Designing a minibinder against a MarR-type helix-turn-helix protein

The target is an HTH marR-type domain-containing protein from the PVC group.

Target sequence: MAMNQPLTAKQIARKTGIPMDTCSYTIAKLTARGLLTCLNPKAMNSRLYWITELGRQCRKQLYQDKNLPYKEYDLPSVNWPLYGWLCYSHRAAVIRFLTEPMQPSAIKRTLRIYKPNVKISANNIRDVVRLLLEKGIVQKVFVRKKAHPRYELTEVGHKLRQLLIQSEMSF

Starting binder: MNFLFSFNKILLFILFMILIDMKEAIEDLEKFIKSGGGGSDSAREQLKELKEEYEKAKKNKEKFEKLEKKELEKE

The predicted pose of the binder on its target:
């Protein structure tokens, strides 16, 4: 299921192969001119951008001039500031691989296998998990006495993870 | 929801705008070099790199355009 969704400048750079500073420059220009808007303006990192009504008018004219098929699409109903917060740094890495109830040690082991360039300590993973709990993105799984707790995605967490994975797909 | 939409439509719009900006930058740098301001190897190297980036982005745009047309024709 491919979805039309807001993207960060980093996600745009990854999907297009265009350098981050070039993407950021154009995005800032379009936002200043009112063609894009930032959905999480209070965020210092992982700002998400979406098209405004004026941007849609510009896009419609551009597509007509290029003889491209044109279709409107709606912004999905999502807590975009929360999603943007999740997209930052180690939070995104942790949530991507939380496919089943896992202990923090298992999360670290999985990240070392699949994302060896991401250097994250056990303490950082525990801190990320604590923040994910606070935000309602994960929950503790009931465990027997004296076992280390496992963490799984909540319903909100599953939806946000799906958006994250879709934002990383390329064609 | 239509599962046939496998591609982010705002991405293509942003990609168009990036290409427009890159093309303008290429044209400006070519004008600067032709006016004698580009006697340095640095300006010519920047132009070469920018043209390479432009061609890569243009190929991605064409790929995304074909995917968008294909998905709409299935509807």

All structures and outcomes here are computed, and none has been checked by experiment.

The first round changes binder phenylalanine 3 to tyrosine, and the variant scores about level with the starting design, which remains the reference. Phe3 lies in a loop with no steady target contact, and the added hydroxyl brings only a glancing touch on target Ser170.

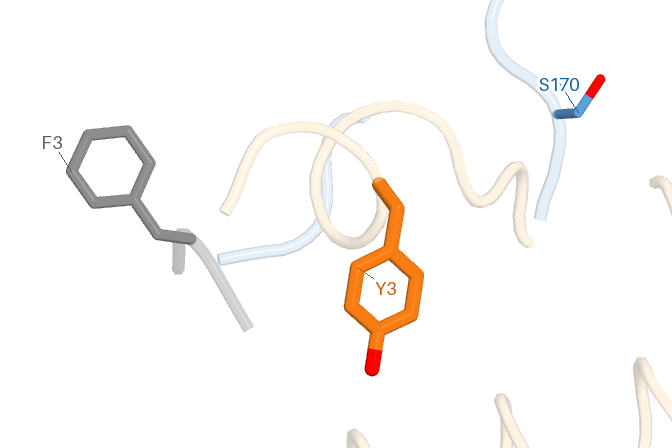
Phenylalanine 3 to tyrosine beside target Ser170, with the old side chain gray, the new one orange and the target blue. Throughout, dashed lines are the polar contacts of just the one model drawn; the text goes by what most predictions agree on, which may be fewer bonds.

Round two substitutes phenylalanine 13 to methionine, isoleucine 14 to phenylalanine and alanine 57 to phenylalanine, and is predicted to bind far worse. In the reference, Phe13 rests against target Ile51, Cys58 and Arg59, Ile14 against target Ile12, and Ala57 against target Ile18. The variant cannot be placed reliably. Two new rings may crowd these sites, but no single substitution can be blamed.

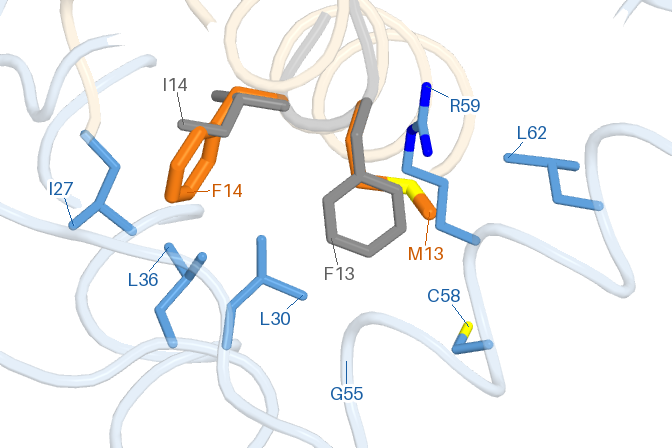
Phenylalanine 13 to methionine and isoleucine 14 to phenylalanine, near target Leu30, Leu36, Cys58 and Arg59.

Serine 6 to leucine, in round three, makes no appreciable difference in silico and is not kept. The loop serine only grazes target Phe171, and the leucine finds no lasting partner for its hydrophobic side chain.

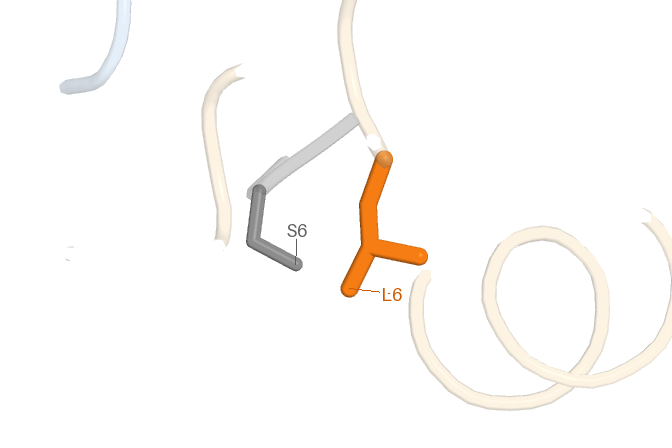
Serine 6 to leucine, with no target residue close enough to be drawn.

In round four, glutamate 68 to aspartate is inferior by the score. Glu68, in the binder's second helix, forms a salt bridge with target Arg59 and a hydrogen bond with target Tyr63. Aspartate keeps the charge but is one methylene shorter, so it may fail to reach them, although the modelled pose is too uncertain to confirm this.

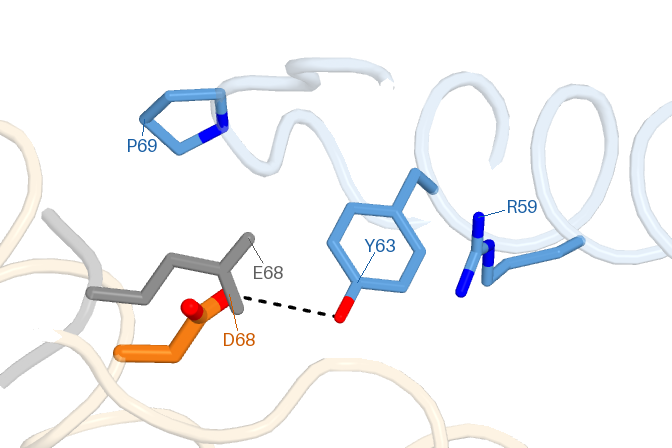
Glutamate 68 to aspartate, with target Arg59, Tyr63 and Pro69.

Round five combines isoleucine 10 to phenylalanine, alanine 25 to arginine and phenylalanine 64 to methionine, and outperforms the reference in silico. Ile10, in the first helix, lies against target Trp50 and Ile51. Phe10 keeps both and extends to target Leu7, Leu36, Tyr49 and Tyr73, a hydrophobic patch well suited to a broad ring. Arg25 only brushes target Tyr25, while Met64 gives up a faint contact with target Lys15. The ring is the likeliest cause of the gain, though it is not tested alone. All three substitutions enter the new reference.

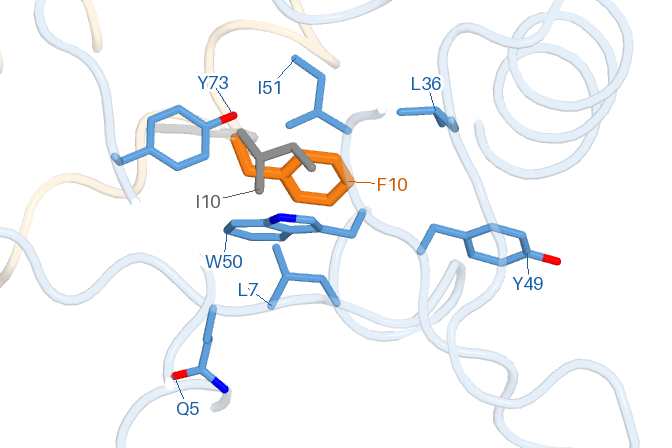
Isoleucine 10 to phenylalanine, among target Leu7, Leu36, Tyr49, Trp50, Ile51 and Tyr73.

Round six tries phenylalanine 7 to leucine, glutamate 68 to lysine and glutamate 75 to tyrosine, and the variant underperforms in silico. Leu7 loses light contacts with target Ala2, Met3 and Asn4, and Tyr75 gives up a salt bridge to target Lys71. Glu68 only skims target Tyr63 and Pro69 in this reference, whereas Lys68 settles against Pro69. A positive charge near target Arg59 may be unfavorable, but its effect cannot be separated from the others.

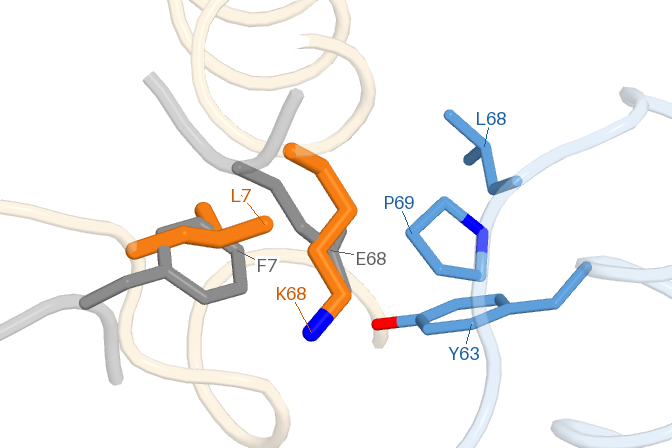
Glutamate 68 to lysine and phenylalanine 7 to leucine, with target Tyr63, Leu68 and Pro69.

Leucine 15 to histidine, leucine 72 to isoleucine and glutamate 75 to tyrosine leave predicted binding about unchanged in round seven, and are set aside. His15 and Ile72 preserve their predecessors' contacts with target Thr16 and Pro69, respectively. Tyr75 trades the salt bridge to target Lys71 for a slight touch on target Met1.

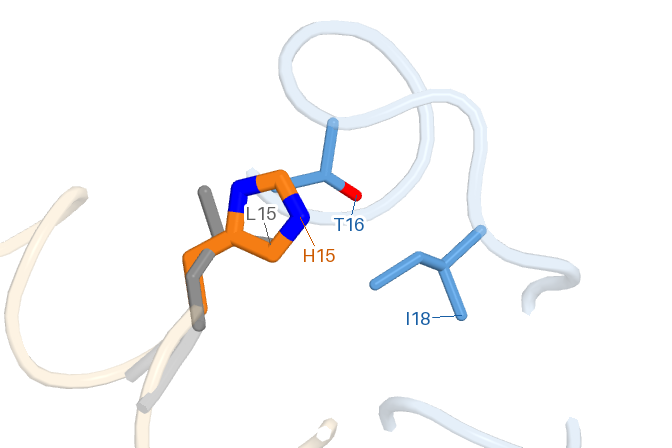
Leucine 15 to histidine, beside target Thr16 and Ile18.

Round eight makes one substitution, glutamate 75 to phenylalanine, and ties with the reference, which stays in place. The salt bridge to target Lys71 disappears again, and the ring makes no steady contact. An ion pair at the binder's very end, probably mobile and exposed to water, appears to be worth little.

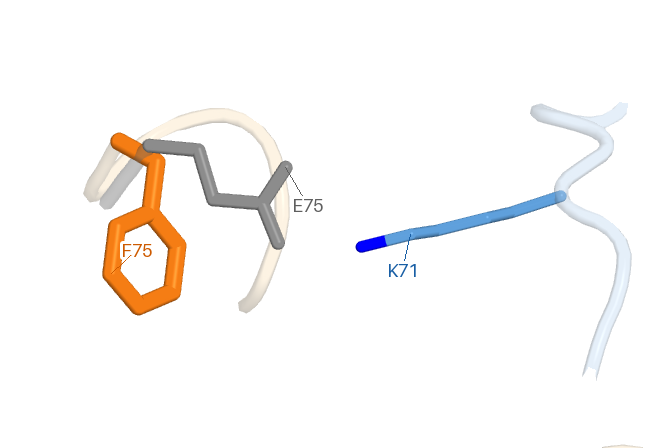
Glutamate 75 to phenylalanine, with target Lys71.

With lysine 9 to proline, round nine is predicted to bind better. Lys9 touches target Asn4 and Tyr73 and makes a backbone hydrogen bond to Asn4. Pro9 loses that bond but keeps both neighbors and adds target Ala2. Nearby, binder Phe7 now lies against target Met1 and Ala2 and forms a backbone hydrogen bond with target Met3. Proline is often comfortable at the start of a helix, and its rigidity may hold the preceding loop against the target's N-terminus. This variant becomes the reference.

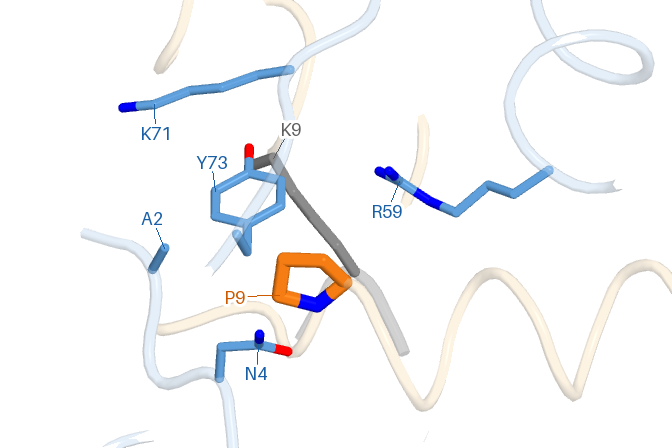
Lysine 9 to proline, near target Ala2, Asn4 and Tyr73.

Round ten, with proline 9 to arginine, phenylalanine 10 to asparagine and methionine 64 to tyrosine, is far inferior by the score. Arg9 gains hydrogen bonds to target Met3 and Tyr73, and Tyr64 gains one to the backbone of target Lys15. Asn10, however, retains only Trp50 and Ile51 of the target's hydrophobic patch. The new polar contacts probably cannot repay the combined loss of the ring and the proline.

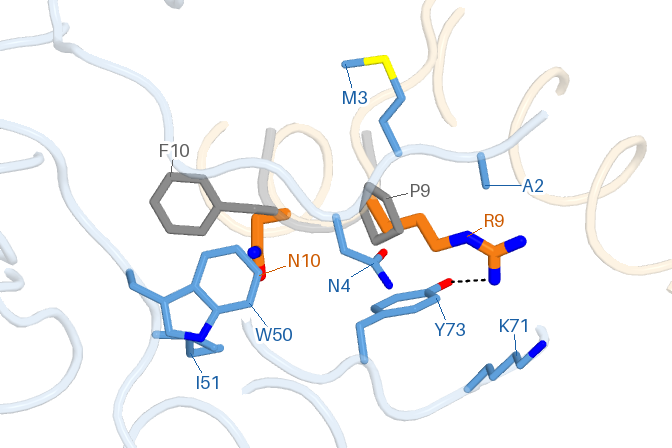
Phenylalanine 10 to asparagine and proline 9 to arginine, with target Met3, Trp50, Ile51 and Tyr73.

In round eleven, leucine 11 to tryptophan, phenylalanine 16 to methionine and leucine 72 to isoleucine underperform by a wide margin in silico. Trp11 keeps target Leu7, Lys15 and Phe171 but loses Ile12, perhaps because it is too bulky to sit as deeply as leucine. Met16 keeps target Leu62, Tyr63 and Leu68 but loses Lys66, and binder Phe7 loses its hold on the target's N-terminus. Ile72 preserves its contacts and was tolerated in round seven, so suspicion falls on the other two substitutions.

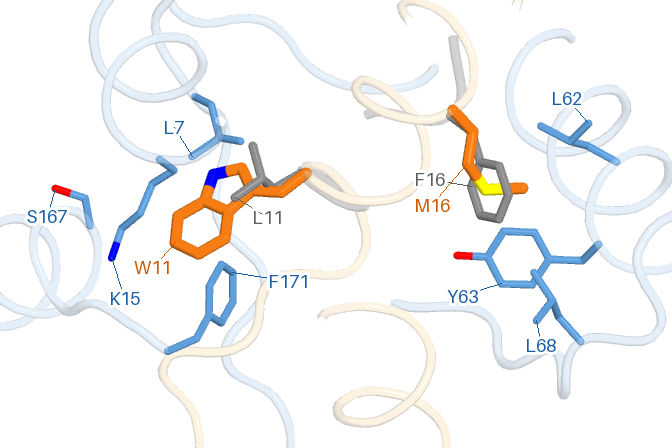
Leucine 11 to tryptophan and phenylalanine 16 to methionine, with target Leu7, Lys15, Leu62, Tyr63 and Phe171.

Glutamate 55 to lysine is neutral by the score in round twelve and is not adopted. Neither side chain at this second-helix position engages the target steadily, which probably explains why reversing the charge matters so little.

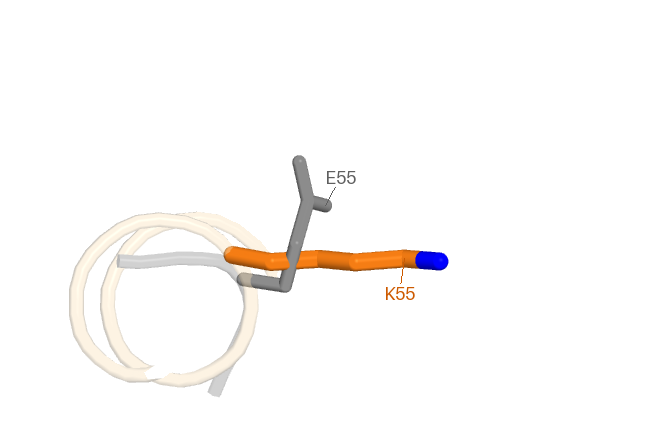
Glutamate 55 to lysine, with no target residue near enough to appear.

Round thirteen introduces phenylalanine 7 to leucine, phenylalanine 10 to methionine and leucine 12 to isoleucine, and predicted binding is worse. Leu7 keeps the backbone bond to target Met3 but loses target Met1, while Ile12 makes firmer contact with target Tyr63. Met10 covers much of the hydrophobic patch but misses target Leu36 and Ile51, suggesting that a flexible chain fills it less well than a ring.

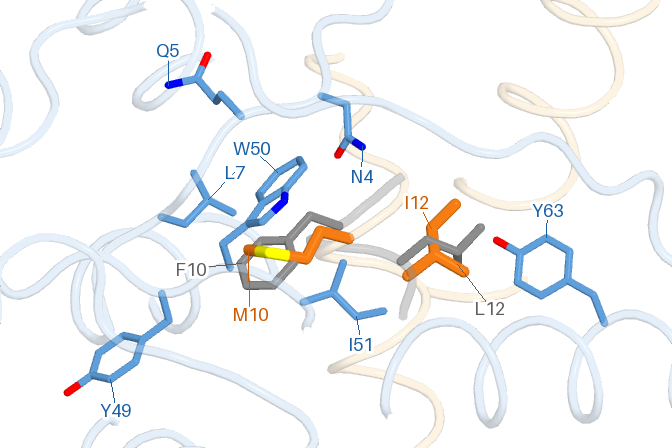
Phenylalanine 10 to methionine and leucine 12 to isoleucine, with target Leu7, Tyr49, Trp50, Ile51 and Tyr63.

Phenylalanine 3 to methionine, phenylalanine 10 to glutamate and asparagine 60 to glutamate together prove inferior by the score in round fourteen. Met3 merely grazes target Met169. Glu10 hydrogen-bonds to the backbone of target Trp50 and Ile51 but abandons most of the patch, where burying a charge is likely to be costly. Glu60 loses the asparagine's hydrogen bond to the backbone of target Thr16 and its contact with target Phe171, which may add to the penalty.

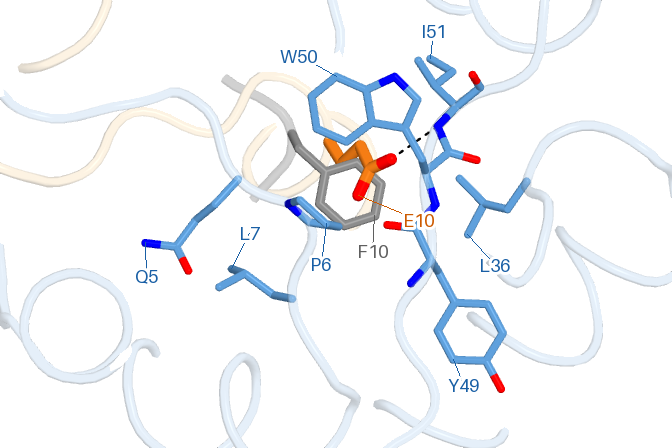
Phenylalanine 10 to glutamate, among target Leu7, Leu36, Tyr49, Trp50 and Ile51.

Round fifteen brings phenylalanine 7 to serine, glutamate 49 to arginine and glutamate 53 to isoleucine, and is superior by the score. Ser7 sheds the ring's contacts with target Met1 and Ala2 but keeps the backbone bond to target Met3, and binder Ser6 now bonds to the backbone of target Met1. Ile53 offers target Pro19 a nonpolar partner in place of glutamate, and Arg49, previously a position without steady contact, just reaches the same proline. Binder Lys56 also gains a bond to the backbone of target Gly17. Either region could account for the improvement, and all three substitutions pass into the reference.

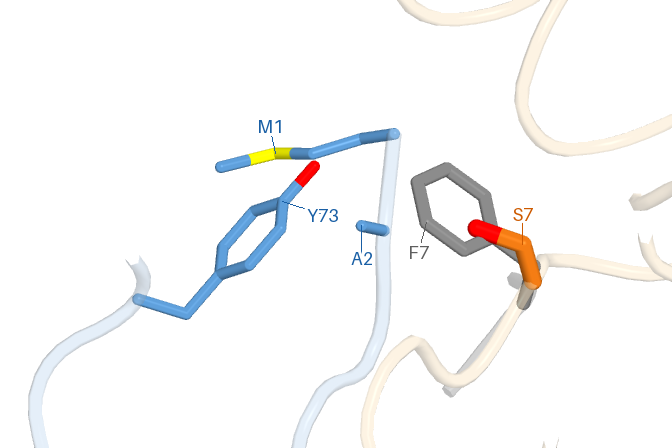
Phenylalanine 7 to serine, with target Met1, Ala2 and Tyr73.

In round sixteen, aspartate 21 to tryptophan, isoleucine 53 to methionine and lysine 63 to arginine are predicted to weaken binding. Asp21 makes a hydrogen bond to target Thr26 and a salt bridge to target Lys29. Trp21 exchanges both for contact with target Thr22 and Tyr25, and binder Glu24 loses its own bridge to Lys29. Met53 still meets target Pro19, and Arg63 still bonds to the backbone of target Phe171, so the lost polar pairing is the most plausible cause.

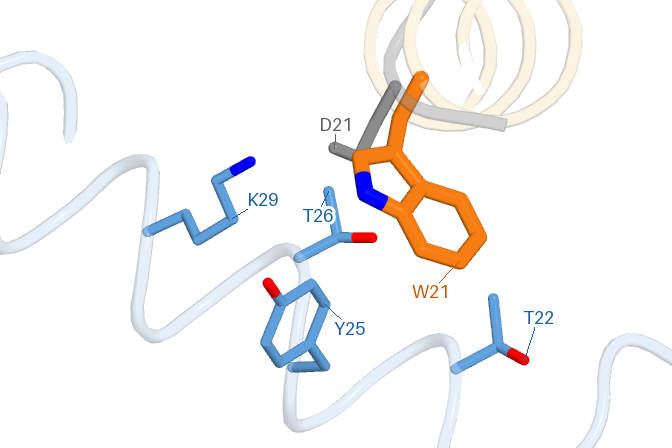
Aspartate 21 to tryptophan, with target Thr22, Tyr25, Thr26 and Lys29.

The best design is therefore that of round fifteen, carrying Ser7, Pro9, Phe10, Arg25, Arg49, Ile53 and Met64. It far outperforms the starting binder in silico, and its interface is modelled with confidence.

Final binder: MNFLFSSNPFLLFILFMILIDMKERIEDLEKFIKSGGGGSDSAREQLKRLKEIYEKAKKNKEKMEKLEKKELEKE

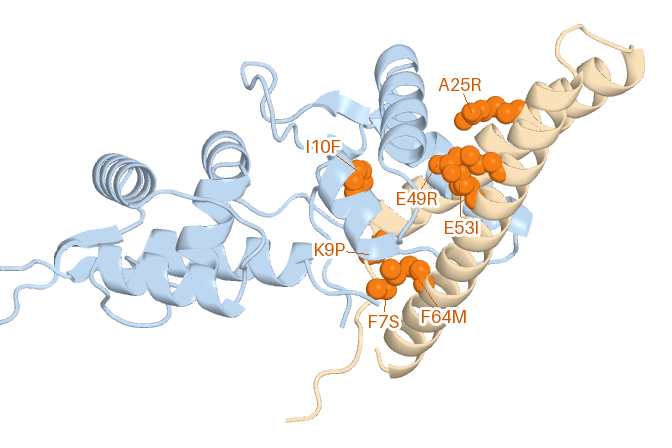
The whole final complex, with the target pale blue, the binder pale orange and side chains that differ from the start as orange spheres.

The predictions favor a binder whose first helix presents a closely fitted hydrophobic face. An aromatic ring at position 10 suits the target patch around Leu7, Leu36, Tyr49 and Trp50, supported by binder Leu11, Phe13, Ile14 and Phe16. Proline is favored at position 9, while the loop before it appears to need backbone bonds to the target's N-terminus more than a large side chain at position 7. Among polar residues, the models favor Asp21 facing target Thr26 and Lys29, Asn60 at the backbone of target Thr16, and a full-length glutamate at 68 near target Arg59 and Tyr63. Positions 3, 6, 55 and 75 tolerate the changes tried.

The predictions argue against shortening Glu68. With less certainty, since these changes came in groups, they also discourage polar or flexible replacements for Phe10, extra bulk at 11, 14 or 57, methionine in place of Phe13 or Phe16, and loss of the acid at 21.